# Supplementary Note: Sequential edits to a helical minibinder against a barstar-domain protein

## Starting design and its predicted pose

The target was a barstar (barnase inhibitor) domain-containing protein from unclassified Betaproteobacteria. Barstar itself is well known as the tight-binding inhibitor of the ribonuclease barnase.

Target sequence: MDTLGAMLSDPGRAGVYHLTREPWEVAAAAGAADLACFRIDIGRAHDKADFLDHIAKAMGFPQWFAGNRDALADCLKDLSWLPGKGWVVVLEKSKHFGAGHRAEFEQAMDLMAEIADFWRAQNRPFWTLVGGPEGWSPGFAPMPAEAGNA

The binder was a 74-residue helical minibinder.

Starting design: SPDDDRLITAEERRELLRLARELARLAAGASGERRKLYEAAARQARKYLARPVTRRGARYIEETLREAIEHARQ

Modelled complex:
Amino acid sequence: MDTLGAMLSDPGRAGVYHLTREPWEVAAAAGAADLACFRIDIGRAHDKADFLDHIAKAMGFPQWFAGNRDALADCLKDLSWLPGKGWVVVLEKSKHFGAGHRAEFEQAMDLMAEIADFWRAQNRPFWTLVGGPEGWSPGFAPMPAEAGNA
Amino acid sequence: SPDDDRLITAEERRELLRLARELARLAAGASGERRKLYEAAARQARKYLARPVTRRGARYIEETLREAIEHARQ
């Protein structure tokens, strides 16, 4: 297993971060580590409801999903239809939402952090990696350092 | 969009598999961590394409393959 895959497999490190690897690298490493990975373009998201809809469609939420925050949280705390050792959500083109609608973006990321805490308590990693154009920062820490013997 | 929920055609599937083969060939000229990631991306694509895939899923597969191929050619 490569060093990126090893880092992604660690529930203790999982959370909401600034994406500092290429999306394709994350997807490849996650797949090799038996983690479900989702690359989600949120360039058109204007509020939290749009963000939740993008997540629901990308992660294949069940038909009973009601399209509200509580239903989304319930789905993200289930994920039984997505086999694997954990989950990696790569958000792409996040600047429009993250800078242009900052308060809603922060609320959305707070929810994703809550989900990461839920799964960490069950020893399963849930990652949210926020990507955007070169030079832009979403205001979160960069992804953790990979293993020292890499 | 409802079009994103439709399954890809056999022709679209064959094109994605061609990209996966191209990436696997490029991986042979790489080493270390980069080679492992190129090989993993190609295997992941083939694994997904062994089942019916929606247009949404295909876009994800294609983006990953093309970005990896672009990186491998640099």

All structures and binding outcomes described here were computed from predicted complexes; none has been measured, and whether any of these designs binds is unknown.

In the predicted pose, helices 2 and 3 of the binder supplied the interface. Its center was the target's Trp24, contacted by binder residues Leu37, Tyr38, Thr64, Glu67, Ala68 and His71. Leu37 also touched the target's Glu25 and Ala29, and Ala40 sat against the target's Ala28. Beside this patch, binder Glu67 formed a salt bridge with the target's Arg39, which also received a hydrogen bond from Thr64 and packing from Tyr60. Tyr60 and Gln44 made side-chain hydrogen bonds to the target's backbone, at Cys37 and Ala27 respectively. At the edges, binder Arg56 lay on the target's Lys57, and binder Glu33 packed on the target's Asp2 and hydrogen-bonded to the backbone of Thr3. Two pairs of like charges stood close together: binder Glu33 with the target's Asp2, and binder Glu63 with the target's Glu92.

Each mutant below was compared with the template, meaning the best design up to that point.

## 1. Glu63Phe

The first mutant carried Glu63Phe, on helix 3 of the binder. It was strongly disfavored by the calculation, and the starting design remained the template. Glu63 had stood near the target's Glu92, a pairing of like charges that looks unfavorable on paper. Removing the charge did not help: the mutant had no reliably predicted pose, so its new contacts cannot be read. A plausible inference is that a large, greasy ring suits this polar, charged surroundings poorly.

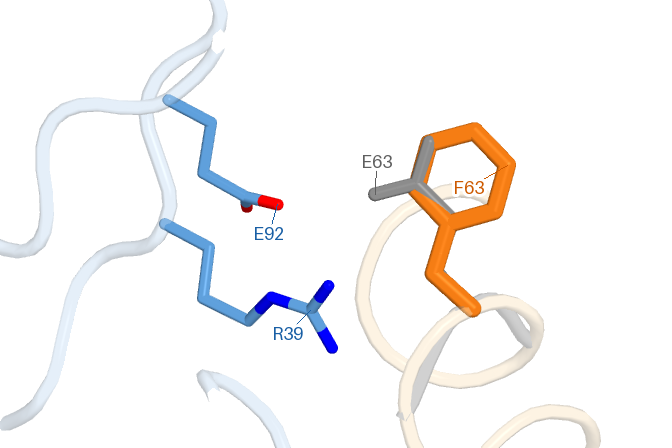
Close-up of Glu63Phe laid onto the earlier design's pose, with the old side chain in gray, the new one in orange, and target residues Arg39 and Glu92 in blue. The close-ups each come from a single predicted structure, whose polar contacts are dashed; the description keeps to bonds found in a majority of the models.

## 2. Glu33Ala

The edit here was Glu33Ala, on helix 2 of the binder. Predicted affinity fell by a large margin, and the template was unchanged. Glu33 had packed on the target's Asp2 and hydrogen-bonded to the backbone of the target's Thr3; Ala33 kept no lasting contact with the target. Alanine has no polar side-chain group to replace that hydrogen bond, which probably mattered more than relief from the nearby negative charge of Asp2.

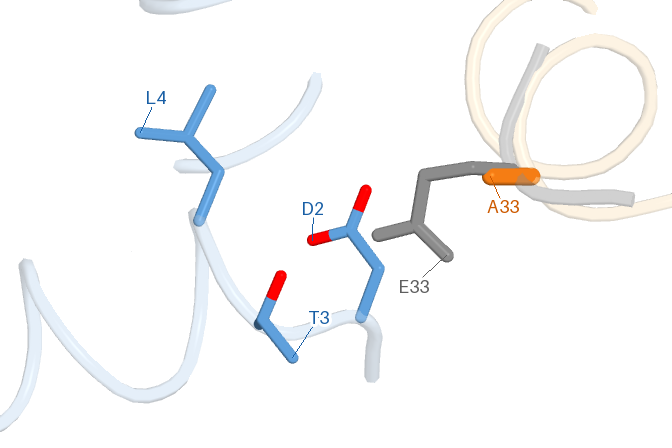
Close-up of Glu33Ala with target residues Asp2, Thr3 and Leu4.

## 3. Tyr38Val

Tyr38Val altered a helix 2 residue of the binder. The edit is expected to reduce affinity greatly, so the starting design was kept as the template. Tyr38 had rested on the target's Trp24. With valine the pose could no longer be predicted with confidence, and no replacement contact can be described. Valine is smaller and lacks an aromatic ring, so it likely offered Trp24 much less surface to pack against.

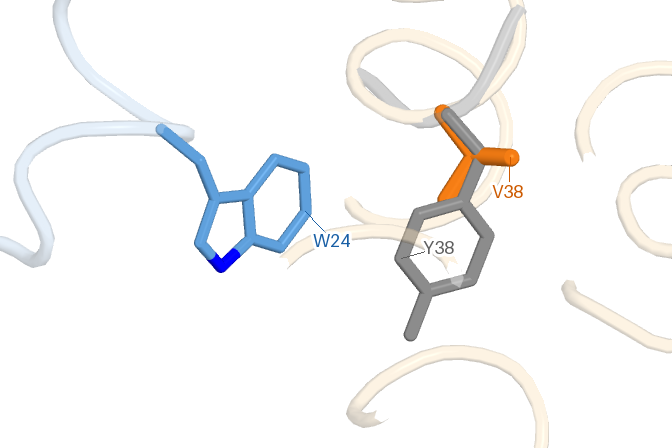
Close-up of Tyr38Val with target residue Trp24.

## 4. Ala68Met

In this mutant the small Ala68, on helix 3 of the binder, became methionine. The calculation disfavored the edit heavily, and the template stayed as it was. Ala68 had made a compact contact with the target's Trp24. The mutant's pose was not predicted dependably, which leaves the fate of that contact open. Methionine is hydrophobic too, so the likelier problem is its size: the longer side chain may not have fitted where alanine did.

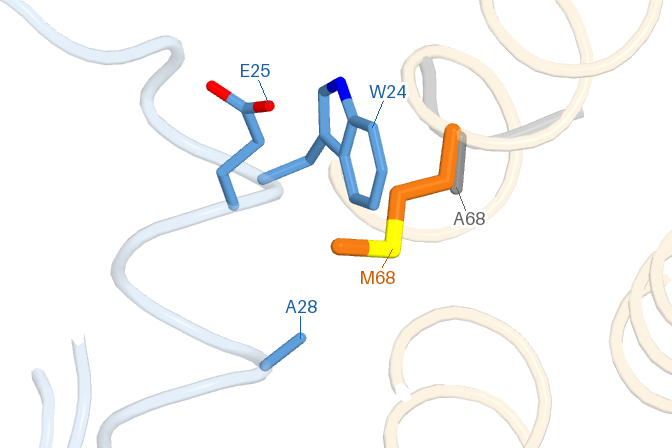
Close-up of Ala68Met laid onto the earlier design's pose, with target residues Trp24, Glu25 and Ala28.

## 5. Arg56Gln

Arg56Gln fell at the edge of the interface, on helix 3 of the binder. Predicted affinity dropped plainly, though not drastically, and the template did not change. Arg56 had packed on the target's Lys57, whereas Gln56 made only slight contact with the target's Lys57 and Ala58. Elsewhere, binder Gln44 gained packing on the target's Gly31, which did not make up the difference. The shorter glutamine probably covered less of the target, and removing a positive charge from beside Lys57 brought no net benefit.

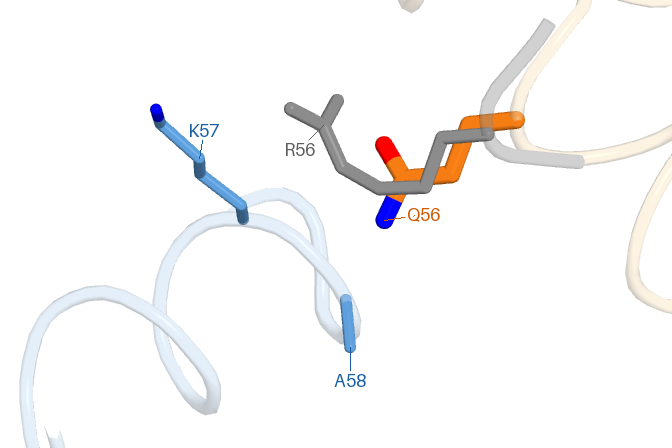
Close-up of Arg56Gln with target residues Lys57 and Ala58.

## 6. Leu37Ile

The edit Leu37Ile exchanged two hydrophobic residues of equal size on helix 2 of the binder. It was disfavored by a wide margin, and the starting design continued as the template. Leu37 had packed on the target's Trp24, Glu25 and Ala29. No trustworthy pose emerged for the isoleucine version. Since size and polarity were nearly unchanged, the different branching of the side chain is the most likely reason, suggesting that shape counted at this position.

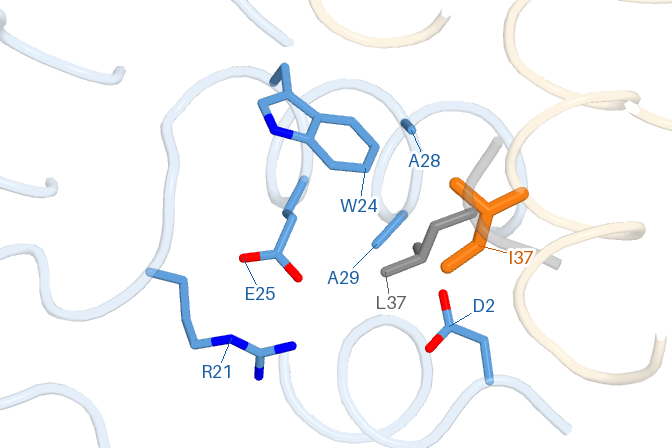
Close-up of Leu37Ile with target residues Asp2, Arg21, Trp24, Glu25, Ala28 and Ala29.

## 7. Thr64Asn

Thr64Asn replaced one small polar residue with another on helix 3 of the binder. The edit was strongly favored by the calculation, and this mutant became the new template. Asn64 preserved both roles of Thr64, packing on the target's Trp24 and hydrogen-bonding to the target's Arg39. On helix 2, binder Glu33 gained packing on the target's Thr3, and Leu37 gained packing on the target's Asp2. Asparagine's polar amide evidently suited a place beside Arg39, but these modest contact changes do not fully account for so large a gain.

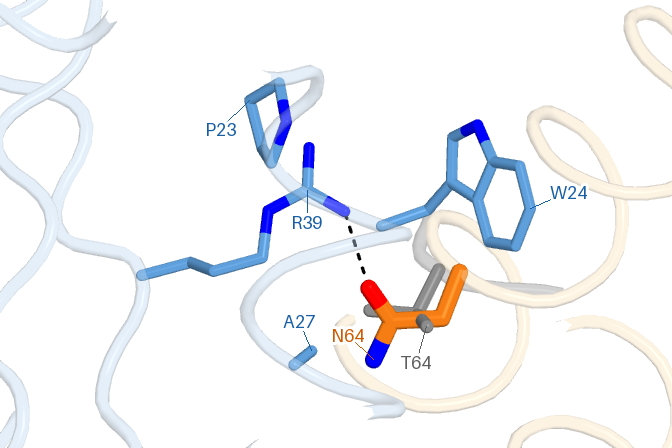
Close-up of Thr64Asn with target residues Pro23, Trp24, Ala27 and Arg39.

## 8. Glu33Ser

On the Asn64 template, Glu33 of the binder was changed to serine. Affinity is expected to be much reduced, so the template was retained. Glu33 had packed on the target's Asp2 and Thr3 and hydrogen-bonded to the backbone of Thr3; Ser33 held no steady contact. Binder Lys36 also lost its packing on the target's Asp2, and binder Tyr60 its packing on the target's Ala27. Serine is polar but short, so it probably could not reach what glutamate had reached.

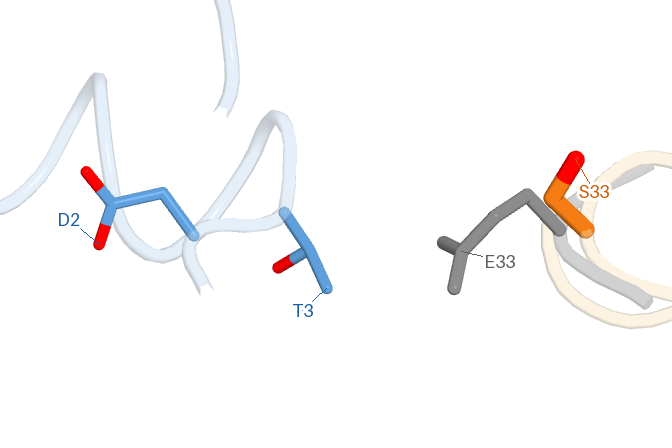
Close-up of Glu33Ser with target residues Asp2 and Thr3.

## 9. Leu37Asn

Leu37Asn put a polar side chain at the helix 2 position of the binder that lay against the target's Asp2, Trp24, Glu25 and Ala29. The calculation came out heavily against it, leaving the template in place. The mutant's pose was too uncertain for its contacts to be interpreted. Asparagine is close to leucine in size but polar, so a loss of hydrophobic packing, notably against Trp24, is the simplest explanation.

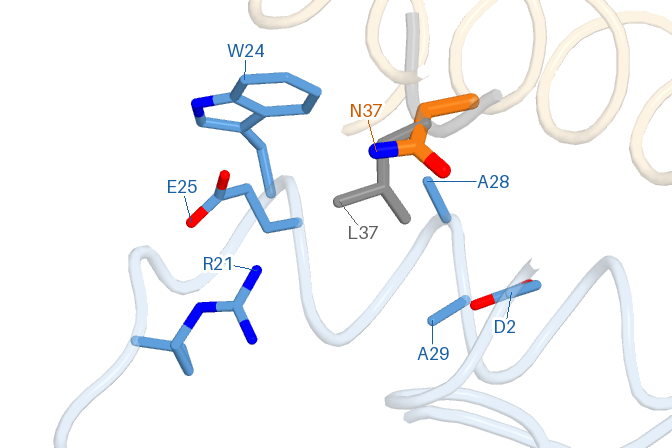
Close-up of Leu37Asn with target residues Asp2, Arg21, Trp24, Glu25, Ala28 and Ala29.

## 10. Ala40Ile

With Ala40Ile, a small helix 2 residue of the binder gave way to a bulky one. Predicted affinity fell sharply, and the template was not replaced. The new side chain actually touched more of the target, keeping Ala28 and adding Asp2. Binder Ala41, Gln44 and Glu63 also gained packing, on the target's Trp24, Gly31 and Arg39 respectively. In exchange, binder Glu33 lost its packing on the target's Asp2 and Thr3 and its hydrogen bond to the Thr3 backbone. The added bulk may have shifted the helix, at a cost the extra contacts did not repay.

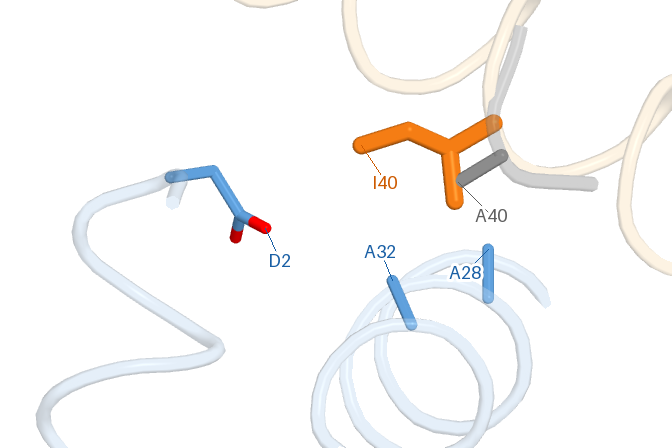
Close-up of Ala40Ile with target residues Asp2, Ala28 and Ala32.

## 11. Ala41Tyr

Ala41Tyr introduced a large aromatic residue on helix 2 of the binder. The edit was disfavored by a large margin, and the template carried on unchanged. Ala41 had only grazed the target's Trp24 and Ala28, so little direct contact was at stake. The tyrosine mutant gave no dependable pose. Crowding is the likely cause, since tyrosine is far larger than alanine and the neighboring helix surface was already close to the target.

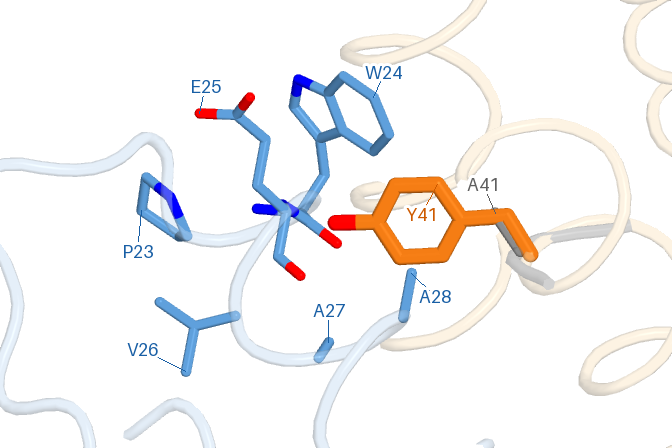
Close-up of Ala41Tyr laid onto the earlier design's pose, with target residues Pro23, Trp24, Glu25, Val26, Ala27 and Ala28.

## 12. Leu37Ile

Leu37Ile was examined again, this time with Asn64 present in the binder. It is once more expected to reduce affinity severely, and the template stood. In this background Leu37 had packed on the target's Asp2 as well as on Trp24, Glu25 and Ala29. As before, the isoleucine mutant lacked a confidently predicted pose. The repeated result strengthens the inference that leucine's shape, and not merely its hydrophobicity, was needed.

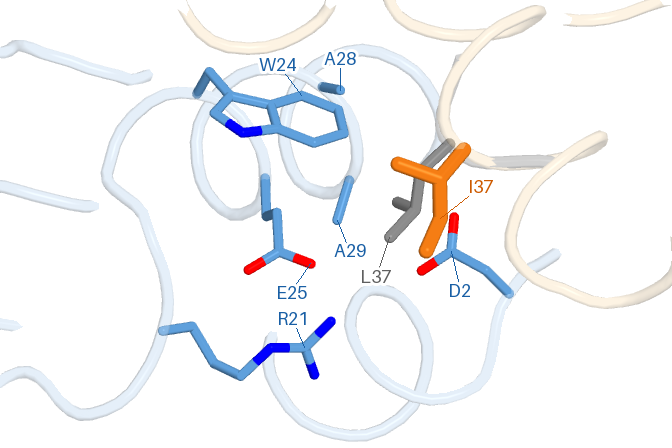
Close-up of Leu37Ile laid onto the earlier design's pose, with target residues Asp2, Arg21, Trp24, Glu25, Ala28 and Ala29.

## 13. Glu33Ala

Glu33Ala also returned on the Asn64 template. The calculation again disfavored it strongly, so the template was kept. Glu33 of the binder had contacted the target's Asp2 and Thr3, including the hydrogen bond to the Thr3 backbone. This time the alanine mutant had no well-defined predicted pose at all. Alanine can supply neither the reach nor the polar group of glutamate, in line with the earlier results for alanine and serine here.

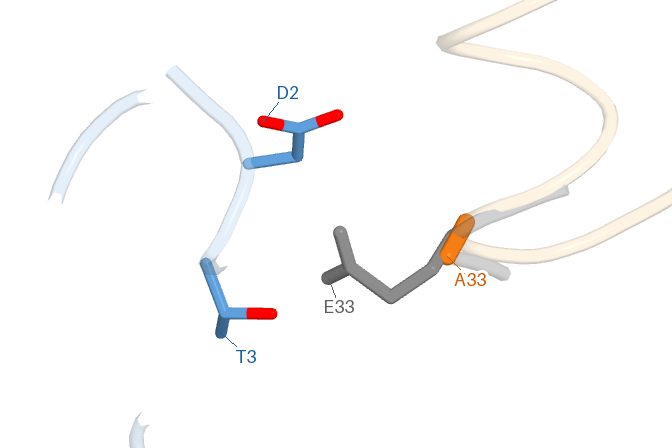
Close-up of Glu33Ala with target residues Asp2 and Thr3.

## 14. Asn64Val

Asn64Val placed a hydrophobic residue at position 64, on helix 3 of the binder. Predicted affinity fell steeply, and Asn64 stayed in the template. Asn64 had packed on the target's Trp24 and hydrogen-bonded to the target's Arg39. The valine mutant's pose was not resolved with confidence. Valine is similar in size to threonine but cannot form a side-chain hydrogen bond, so losing the polar link to Arg39 is a reasonable explanation.

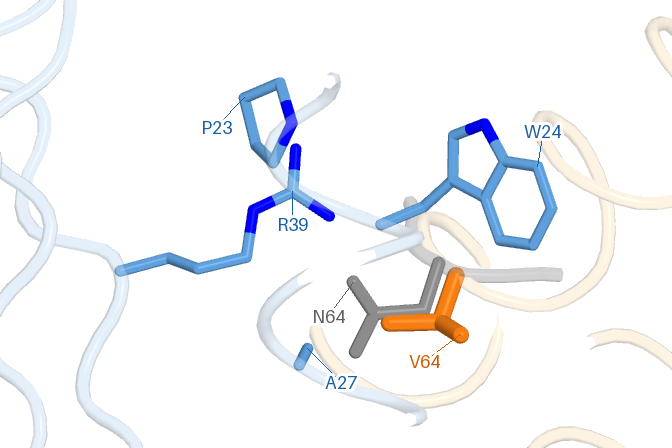
Close-up of Asn64Val with target residues Pro23, Trp24, Ala27 and Arg39.

## 15. Glu67Phe

Here the helix 3 residue Glu67 of the binder was exchanged for phenylalanine. The mutant was disfavored by a large margin, and the template was unaltered. Glu67 had packed on the target's Trp24 and formed a salt bridge with the target's Arg39, despite lying near the like-charged Glu92. No firm pose was predicted for Phe67. An aromatic ring might have packed on Trp24, but it could not replace the negative charge facing Arg39, which probably weighed more.

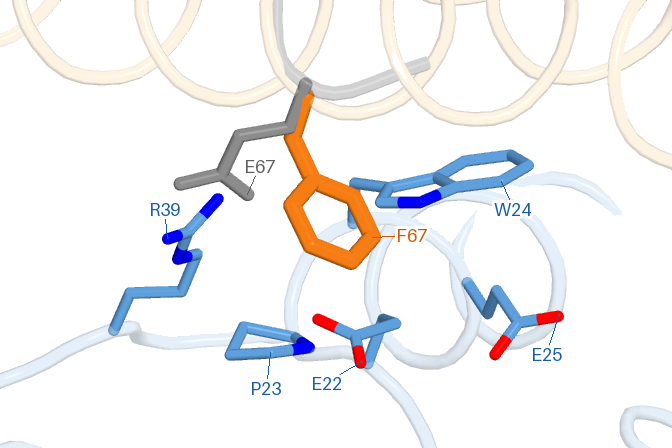
Close-up of Glu67Phe laid onto the earlier design's pose, with target residues Glu22, Pro23, Trp24, Glu25 and Arg39.

## 16. His71Leu

His71Leu changed a residue near the end of helix 3 of the binder. Affinity is expected to suffer greatly from it, and the template held. His71 had packed on the target's Trp24; the leucine mutant produced no pose firm enough to show what replaced that contact. Leucine is hydrophobic but neither aromatic nor polar, so one or both of those histidine properties may have mattered beside Trp24.

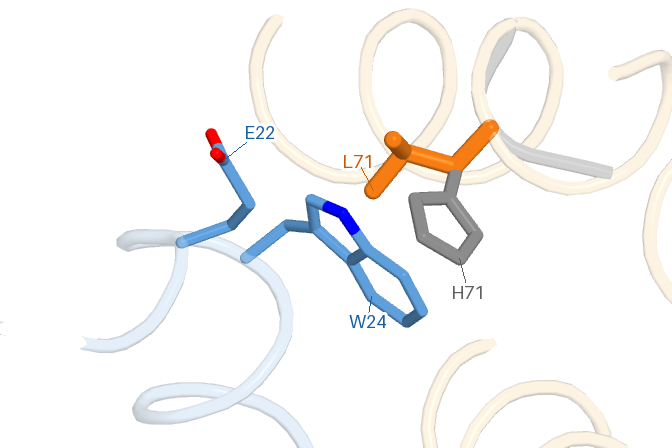
Close-up of His71Leu laid onto the earlier design's pose, with target residues Glu22 and Trp24.

## 17. Tyr48Glu

Tyr48Glu lay on helix 2 of the binder, at a position without lasting target contact. The edit was favored by the calculation, a plain gain, and the mutant became the template. Glu48 did not touch the target either. Elsewhere, binder Gln44 gained packing on the target's Gly31, while Tyr60 gained packing on the target's Phe38 and a hydrogen bond to the Cys37 backbone. Against this, binder Glu33 lost its hydrogen bond to the Thr3 backbone and its packing on Thr3, and Leu37 lost its packing on Asp2. These mixed, indirect shifts do not clearly explain the improvement.

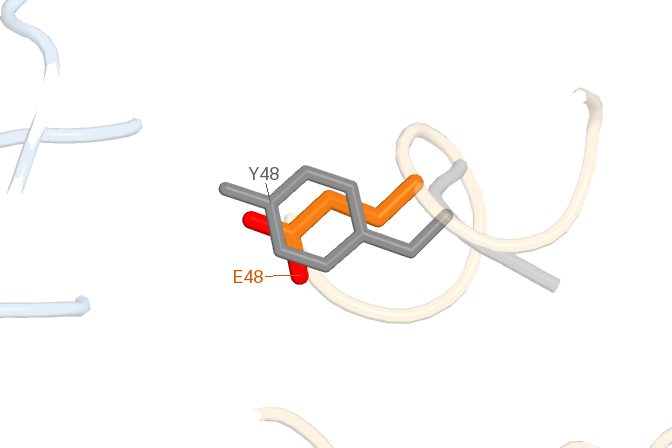
Close-up of Tyr48Glu, with no target residue close enough to be drawn.

## Final design

The best design overall was the last template, which carried Thr64Asn/Tyr48Glu relative to the start. It was strongly favored over the starting design, and its pose was predicted with confidence.

Final design: SPDDDRLITAEERRELLRLARELARLAAGASGERRKLYEAAARQARKELARPVTRRGARYIEENLREAIEHARQ

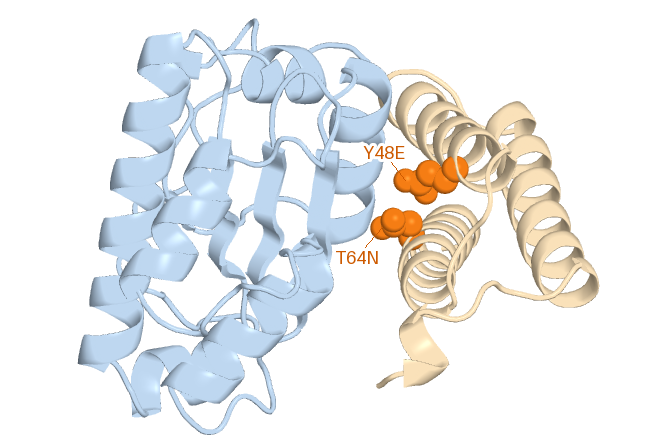
The whole final complex, with the target in pale blue, the binder in pale orange, and the side chains that differ from the start as orange spheres.

## What this target wants from a binder

The predictions favor a binder that surrounds the target's Trp24 with closely fitted side chains. Position 37 needed leucine: isoleucine and asparagine both failed in the calculation. Position 38 favored tyrosine over valine, and position 71 histidine over leucine. Alanine was preferred at positions 40, 41 and 68, where the larger residues tried were all strongly disfavored.

Next to Trp24, the target's Arg39 calls for polar or acidic partners. Asparagine was best of the three residues seen at position 64, ahead of threonine and far ahead of valine, and glutamate was preferred to phenylalanine at position 67.

At the edges, glutamate at position 33 outperformed alanine and serine, although its hydrogen bond to Thr3 was absent from the final pose and its value there was not retested. Glutamate at 63 was preferred to phenylalanine, even near the target's Glu92, and arginine at 56 to glutamine. Nearby like charge was therefore not, by itself, a good reason to remove a side chain.

The predictions advise against adding bulk where alanine already fits, or trading polar contacts for hydrophobic ones around Arg39. Position 48 shows that a residue away from the interface can also matter, for reasons the contacts leave open.